Designing a minibinder for a Lactococcus CHAP domain-containing protein

The starting design is a 65-residue minibinder whose four helices and connecting loops sit against a patch of loops and helical turns on its target, a CHAP domain-containing protein from Lactococcus.

The target sequence, which may be one domain of the protein, is: MISQLANQWYAYFNGSGSSGGDIKLLNDVLGKKVGTGQCYALSDYYVNSISGFHLQGLCAFNIGSDNFSAFTSHGWKVIMKPKSSDLVAGAVVNWEFGAVAGLVSKNPYGHTGVIGSVKGNNFTTYEQNVGGVQIVQKMNRTWDSSITSIAIPPQGDKK

The starting binder is: MSEEERIREAAEILAREIREKGLEELFAEHGLLTPEEAVRKFGPSYFDRYPRQRRVFEEARELLR

Predicted starting complex, target first:
Amino acid sequence: MISQLANQWYAYFNGSGSSGGDIKLLNDVLGKKVGTGQCYALSDYYVNSISGFHLQGLCAFNIGSDNFSAFTSHGWKVIMKPKSSDLVAGAVVNWEFGAVAGLVSKNPYGHTGVIGSVKGNNFTTYEQNVGGVQIVQKMNRTWDSSITSIAIPPQGDKK
Amino acid sequence: MSEEERIREAAEILAREIREKGLEELFAEHGLLTPEEAVRKFGPSYFDRYPRQRRVFEEARELLR
């Protein structure tokens, strides 16, 4: 029997099918500006809230590789160039610079957000700075090869 | 859009923003490390692992000359 207290389970809920903790983190900031208002700031807020470290790097599209050691040492699983079937709710998702539909077009940094739900090749996200709008919004996305990586939170492998 | 076109566009945008705001302020506003800070944190061979990123910064540097 898992002996973890409710506080630990609260943070884990997304990893076991449903979780108010991870959803609550993102829903609590929906419609608000997080940090700089950039996409990177939202994913950093989420990672920091769950694991206590900060993302560091010079672009969003390298988040997975730039932070690989920090992620894995804090129990996250990083998948580079994920297939559609690798996408899971609660994962940080990162996209290539340029051609991702709905992003601030032609930005040199790429884009990042957090997956909310997955159905087939389609998924929802929490994102910031979509179309230059510096508040947290939910988006509808379709997997494509511009996704550079995902980072799955500890105990957060959702099936 | 080809990868070469994406690199060129990214470099043009980056050069313009650096010219307008300065490198340090631009990257701080994005909450990002500058290229120099990234090399210090991740090592001198950082850009060898990311040739596309290297090209974006090299092309931006040429535009700023």

The binder's first helix lies along the target's F97, G98, K106, P108 and Y109, while its middle gathers around the target's L58. All structures here, and all verdicts on whether binding rises, falls or holds, are computed rather than measured. Each mutant is made from the best design so far, called the baseline, and its change is carried forward only if it improves on that design.

Would changing L to H at position 32 make the design bind better or worse? Far worse, by prediction. In the loop after helix 2, the binder's L32 nestles among the target's Y40, L58, C59 and Y109, and with histidine there the binder cannot be placed reliably. A polar ring probably suits this largely nonpolar pocket poorly.

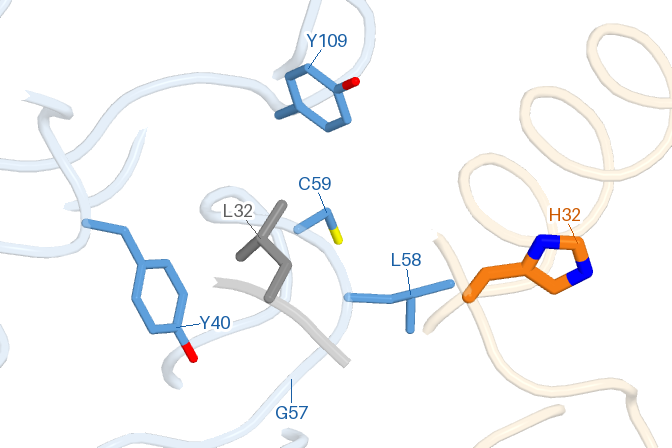
L to H at position 32, with the old side chain gray, the new one orange, and the target's Y40, L58, C59 and Y109 blue. Here and below, any dashes link polar atoms that lie close in one sampled model; only those that persist from model to model count as bonds in the text.

What is the verdict on Q to F at position 53? Unfavorable, with much weaker predicted binding. The binder's Q53, in helix 4, rests against the target's L58 and F61. Those neighbors might seem to welcome phenylalanine, yet the mutant yields no trustworthy complex. The rigid ring may be too bulky for the space.

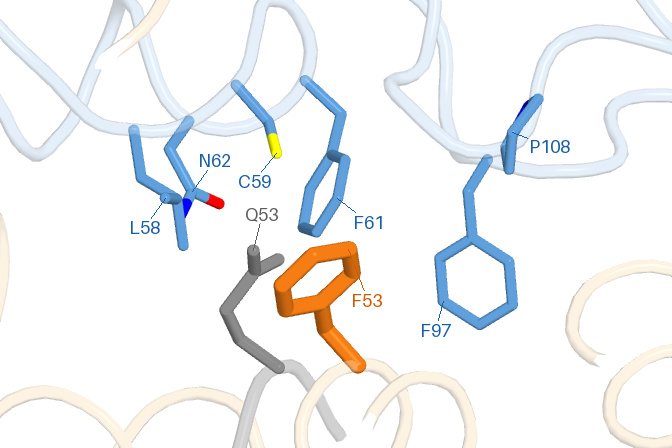
Q to F at position 53, near the target's L58, F61 and N62.

How does Y to L at position 46 affect binding? It is predicted to impair it. The binder's loop residue Y46 touches the target's L58 and D66 and hydrogen bonds to N62 and D66. Leucine, lacking a hydroxyl, keeps only the L58 contact. The binder also shifts, with helix 1 losing contacts at the target's K106 and P108 and gaining others at E96 and F97. The tyrosine's polar tip likely helps hold the binder in register.

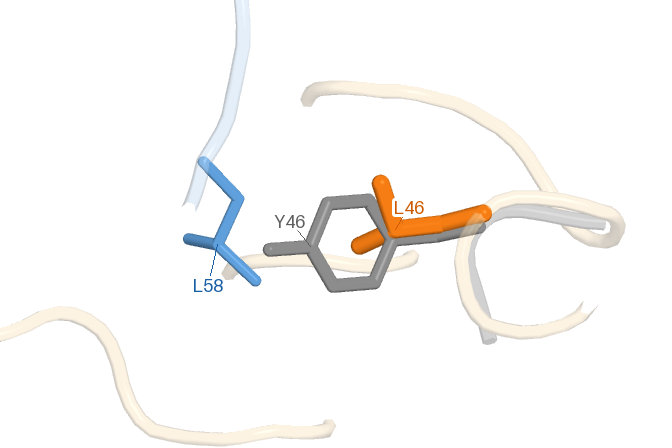
Y to L at position 46, beside the target's L58.

What does E to K at position 29 do? It greatly weakens modelled binding, leaving the binder's placement uncertain. The binder's E29, in helix 2, only grazes the target's T36 and Q38, so its contacts do not explain the loss, though reversing a charge could act at longer range.

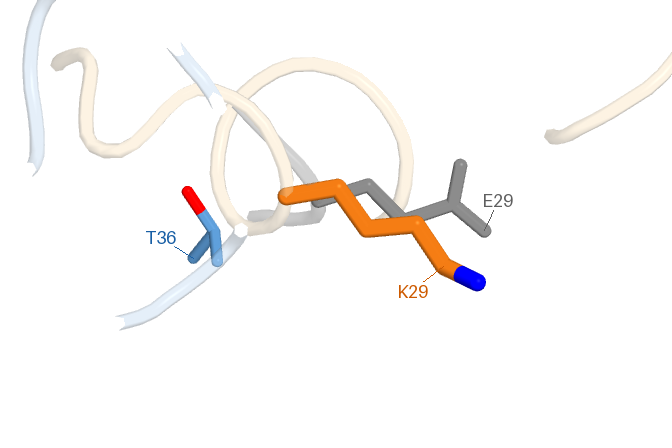
E to K at position 29, beside the target's T36.

Is binding increased, decreased or unchanged by F to L at position 47? Sharply decreased, in the prediction. The binder's loop residue F47 presses against the target's L58, which the smaller leucine scarcely reaches. The binder's F27 and P35 pick up contact with L58, while its L33 loses touch with the target's Q56. The new contacts apparently cannot replace the ring's coverage.

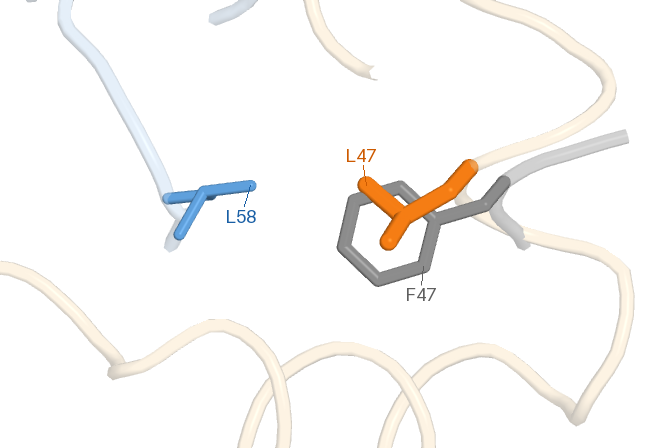
F to L at position 47, beside the target's L58.

Would E to K at position 17 bind better or worse than the baseline? It is expected to bind far worse. The binder's E17, in helix 1, hydrogen bonds to the target's Y109, and the mutant has no dependable docking arrangement. A carboxylate can accept a hydrogen bond from a tyrosine hydroxyl, which a charged lysine cannot, and that may be the difference.

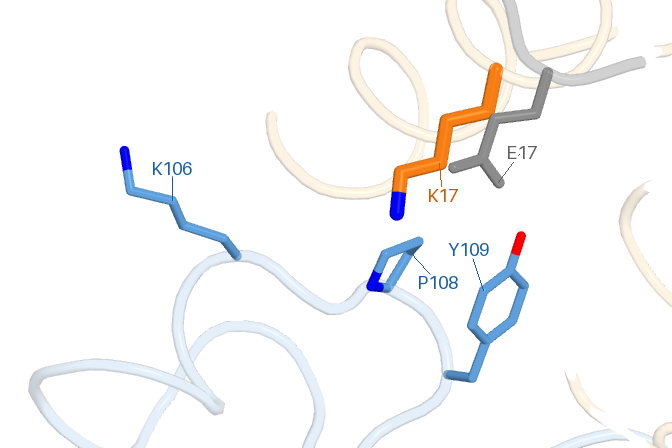
E to K at position 17, near the target's K106, P108 and Y109.

What is the verdict on K to L at position 41? Strongly unfavorable for computed binding. The binder's K41, in helix 3, lies against the target's Q56 and hydrogen bonds to it. With leucine, no convincing complex emerges, which suggests that this spot needs lysine's reach or its polar end.

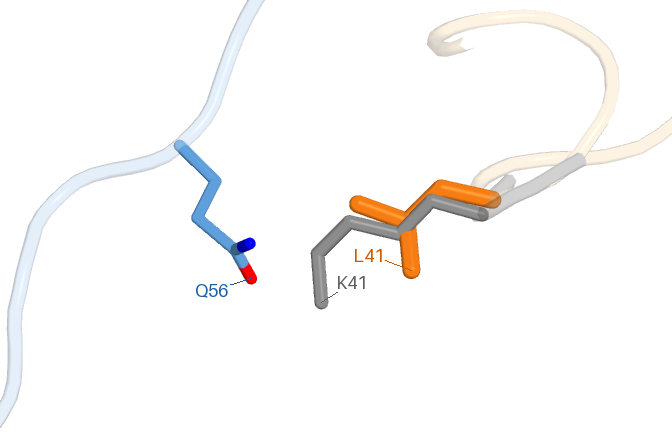
K to L at position 41, beside the target's Q56.

How does E to L at position 17 affect binding? It severely impairs predicted binding. Leucine cannot form the glutamate's hydrogen bond to the target's Y109, and the binder's position becomes unclear. Since a neutral replacement fails as the positive one does, losing the carboxylate is a likelier cause than gaining positive charge.

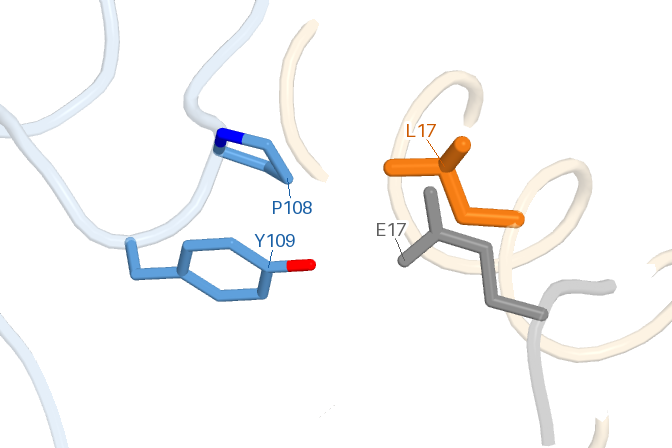
E to L at position 17, near the target's P108 and Y109.

What does R to E at position 6 do? It weakens binding in the model. The binder's R6, in helix 1, leans on the target's G98, whereas glutamate just brushes F97. The binder's F27 and P35 gain contact with the target's L58 without making up the loss. A shorter, negative side chain may be ill suited to a target loop that carries the acidic E96.

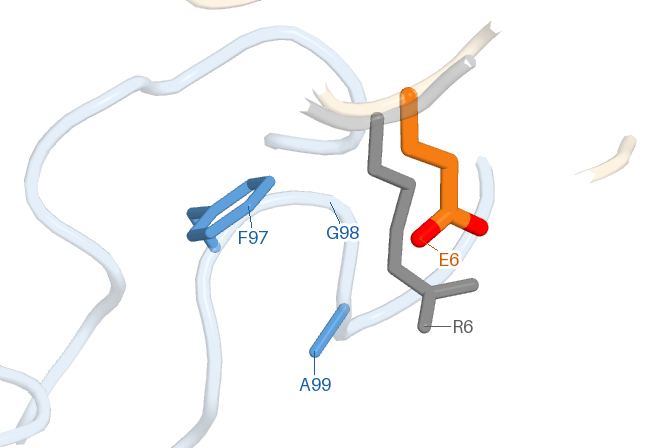
R to E at position 6, near the target's F97, G98 and A99.

Does binding rise, fall or hold with L to F at position 32? It is predicted to rise, and this mutant becomes the baseline. Phenylalanine meets the same target residues as leucine: Y40, L58, C59 and Y109. The backbone of the binder's E29 gains a hydrogen bond to the target's T36, and the binder's F27 and P35 reach L58, although its L33 leaves the target's Q56. The larger nonpolar side chain probably fills the pocket more completely.

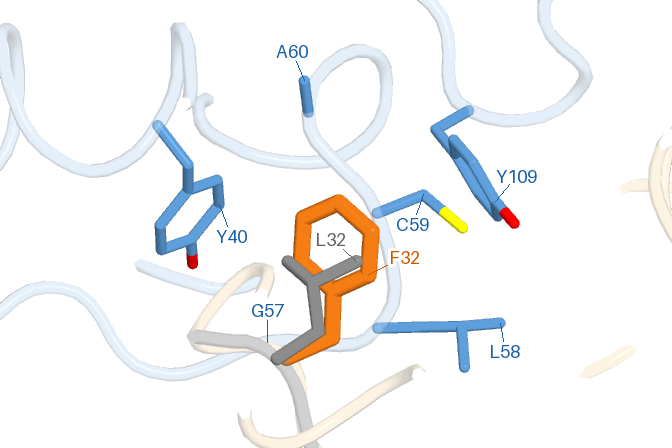
L to F at position 32, among the target's Y40, L58, C59 and Y109.

Would I to T at position 13 bind better or worse than this baseline? Better, as computed, so T13 is carried forward with F32. In helix 1, isoleucine contacts the target's K106 and P108, while threonine keeps only P108. The binder's E9 also loses its salt bridge to K106, and its F27 and Q53 lose the target's L58. These losses do not explain the gain.

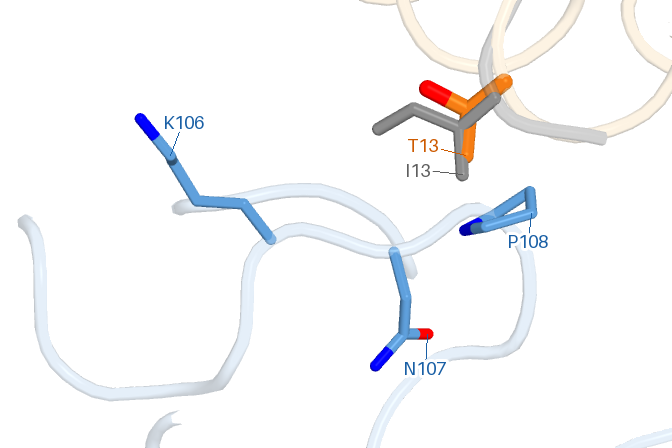
I to T at position 13, near the target's K106, N107 and P108.

What is the verdict on F to H at position 32? Unfavorable, with far weaker binding expected. Phenylalanine's fit among the target's Y40, L58, C59 and Y109 gives way to a complex too uncertain to interpret. Histidine now fails against both leucine and phenylalanine, so nonpolar character seems to matter more here than having a ring.

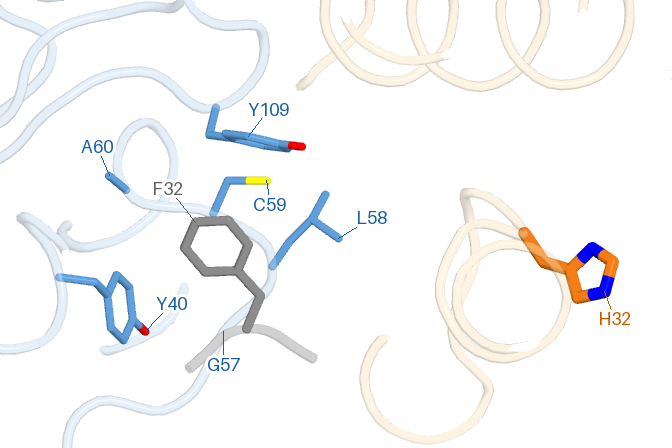
F to H at position 32, among the target's Y40, L58, C59 and Y109.

How does R to P at position 52 affect binding? It enhances predicted binding, and P52 joins F32 and T13 in the baseline. The binder's R52 forms a salt bridge with the target's E96 and touches F97, and proline retains only the F97 contact. The binder's R6 gains a hydrogen bond to the F97 backbone, and its F27 and K41 settle against the target's L58 and Q56, respectively. Meanwhile the binder's Y46 and Y50 lose their links to the target's N62, and Y50 its bond to S65. Proline often suits the start of a helix, so it may steady this end of helix 4 beside F97.

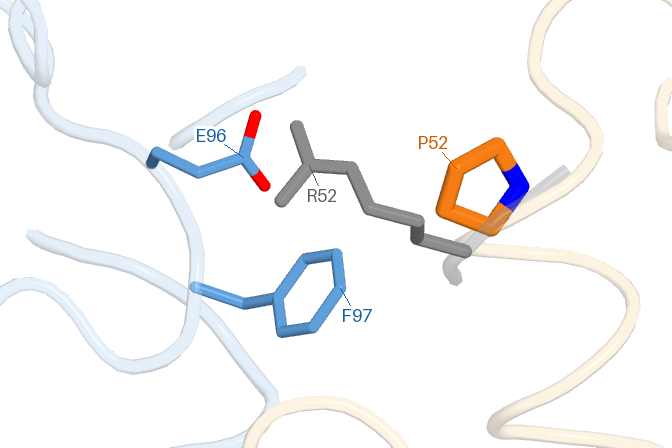
R to P at position 52, near the target's E96 and F97.

What does changing T back to I at position 13 do? Nothing notable: modelled binding holds steady, and T13 stays. In the current baseline, threonine touches the target's P108 and hydrogen bonds to the K106 backbone. Isoleucine exchanges that bond for close contact with K106, perhaps an even trade. Threonine's earlier advantage appears to depend on the surrounding design.

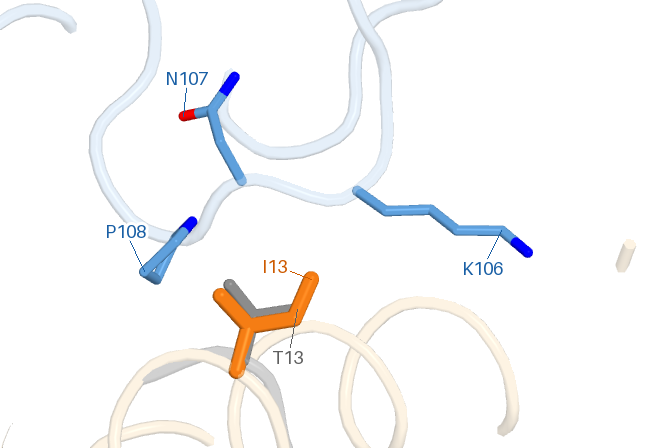
T to I at position 13, near the target's K106, N107 and P108.

Is binding increased, decreased or unchanged by A to G at position 10? About unchanged in the prediction, so alanine remains. The binder's A10, in helix 1, sits against the target's F97 and P108, while glycine only skims K106 and P108. The binder's I7 and F27 also lose contact with the target's F97 and Y109, respectively. The contacts do not show why this is tolerated.

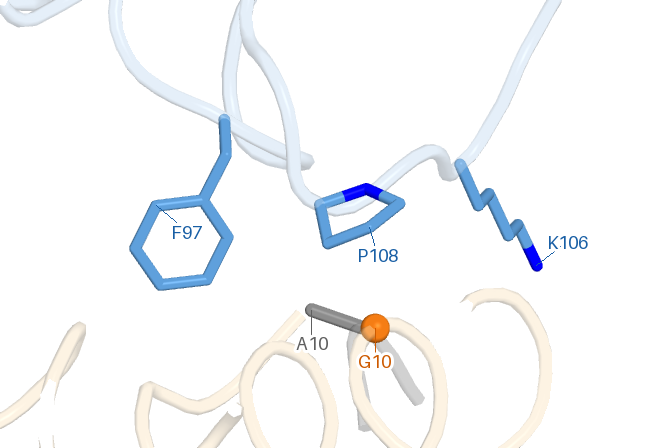
A to G at position 10, near the target's F97, K106 and P108.

Would L to H at position 33 bind better or worse than the baseline? Far worse, by prediction. The binder's loop residue L33 lies against the target's G57, with their backbones hydrogen bonded. Histidine preserves both interactions and adds a hydrogen bond to the target's Q56, but the binder's R6 loses its contact and hydrogen bond with the target's F97. That distant loss may outweigh the local gain.

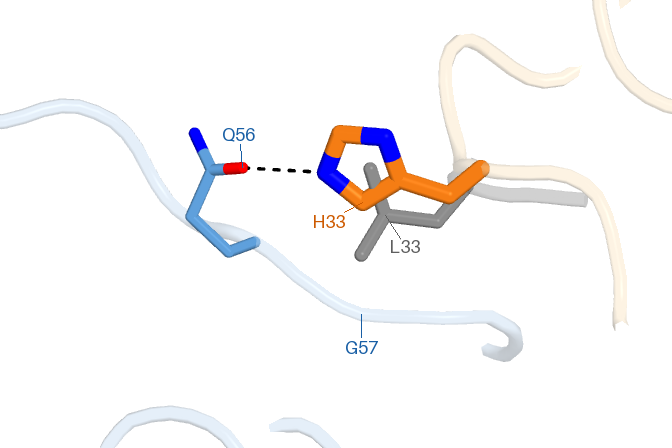
L to H at position 33, near the target's Q56 and G57.

What is the verdict on I to T at position 7? Unfavorable, with much weaker computed binding. The binder's I7, in helix 1, rests on the target's F97, which the smaller, more polar threonine hardly meets. The binder's R6 also lets go of F97, and its F27 leaves the target's Y109. Since the glycine mutant tolerates losing the I7 and F27 contacts, the harm may come from the added polarity or from dislodging R6 as well.

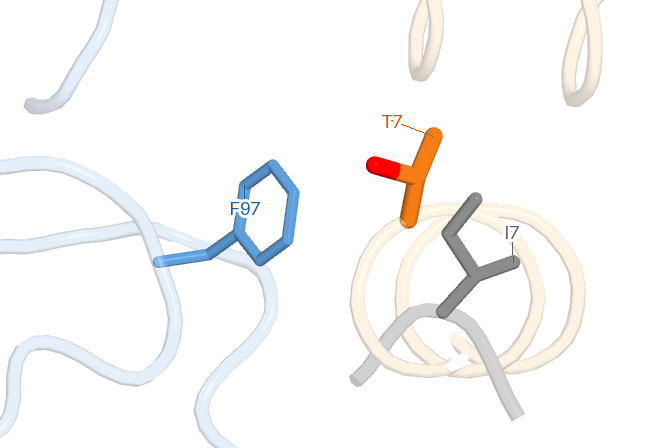
I to T at position 7, beside the target's F97.

How does P to W at position 52 affect binding? It is expected to impair it, so proline stays. Where proline touches just the target's F97, tryptophan spreads over F61, E96 and F97, and the binder's R49 reaches the target's S65. However, the binder's R6 no longer rests on the target's F97 and G98, nor its I7 on F97. The large ring plausibly crowds helix 1 away from that loop.

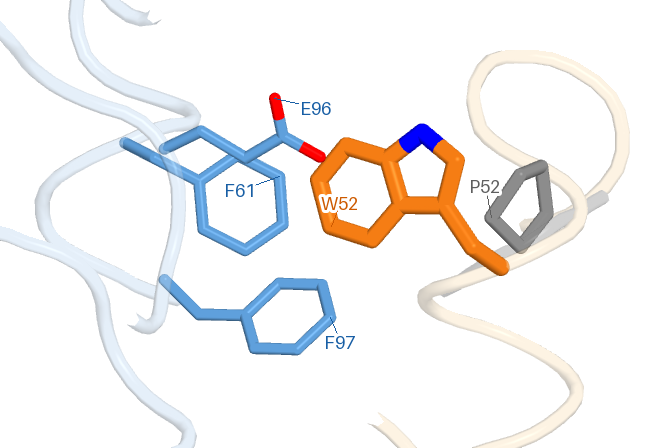
P to W at position 52, near the target's F61, E96 and F97.

The best design overall combines L to F at position 32, I to T at position 13 and R to P at position 52. It is predicted to bind far better than the starting design, with a confidently modelled interface.

Its sequence is: MSEEERIREAAETLAREIREKGLEELFAEHGFLTPEEAVRKFGPSYFDRYPPQRRVFEEARELLR

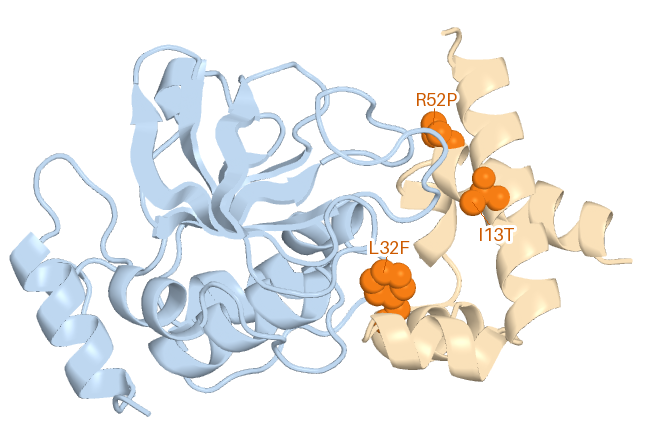
The whole final complex, with the target pale blue, the binder pale orange and the side chains that differ from the start as orange spheres.

Against this target, the predictions favor nonpolar coverage of two areas. The pocket formed by the target's Y40, L58, C59 and Y109 is best served by phenylalanine at binder position 32, with the binder's F47 also covering L58. Around the target's F97, they favor the binder's long, positive R6, nonpolar I7 and compact P52.

They also favor keeping the polar links from the binder's E17, K41 and Y46 to the target's Y109, Q56 and D66, respectively, along with the binder's E29, L33 and Q53. Binder positions 10 and 13 are more forgiving, accepting glycine and isoleucine, respectively, in the final design.

The binder changes they disfavor are histidine at 32 or 33, charge reversal at 6, 17 or 29, leucine at 17, 41, 46 or 47, threonine at 7, and bulky rings at 52 or 53. Even a side chain that adds contacts of its own can lower predicted binding, so each change is best judged across the whole interface.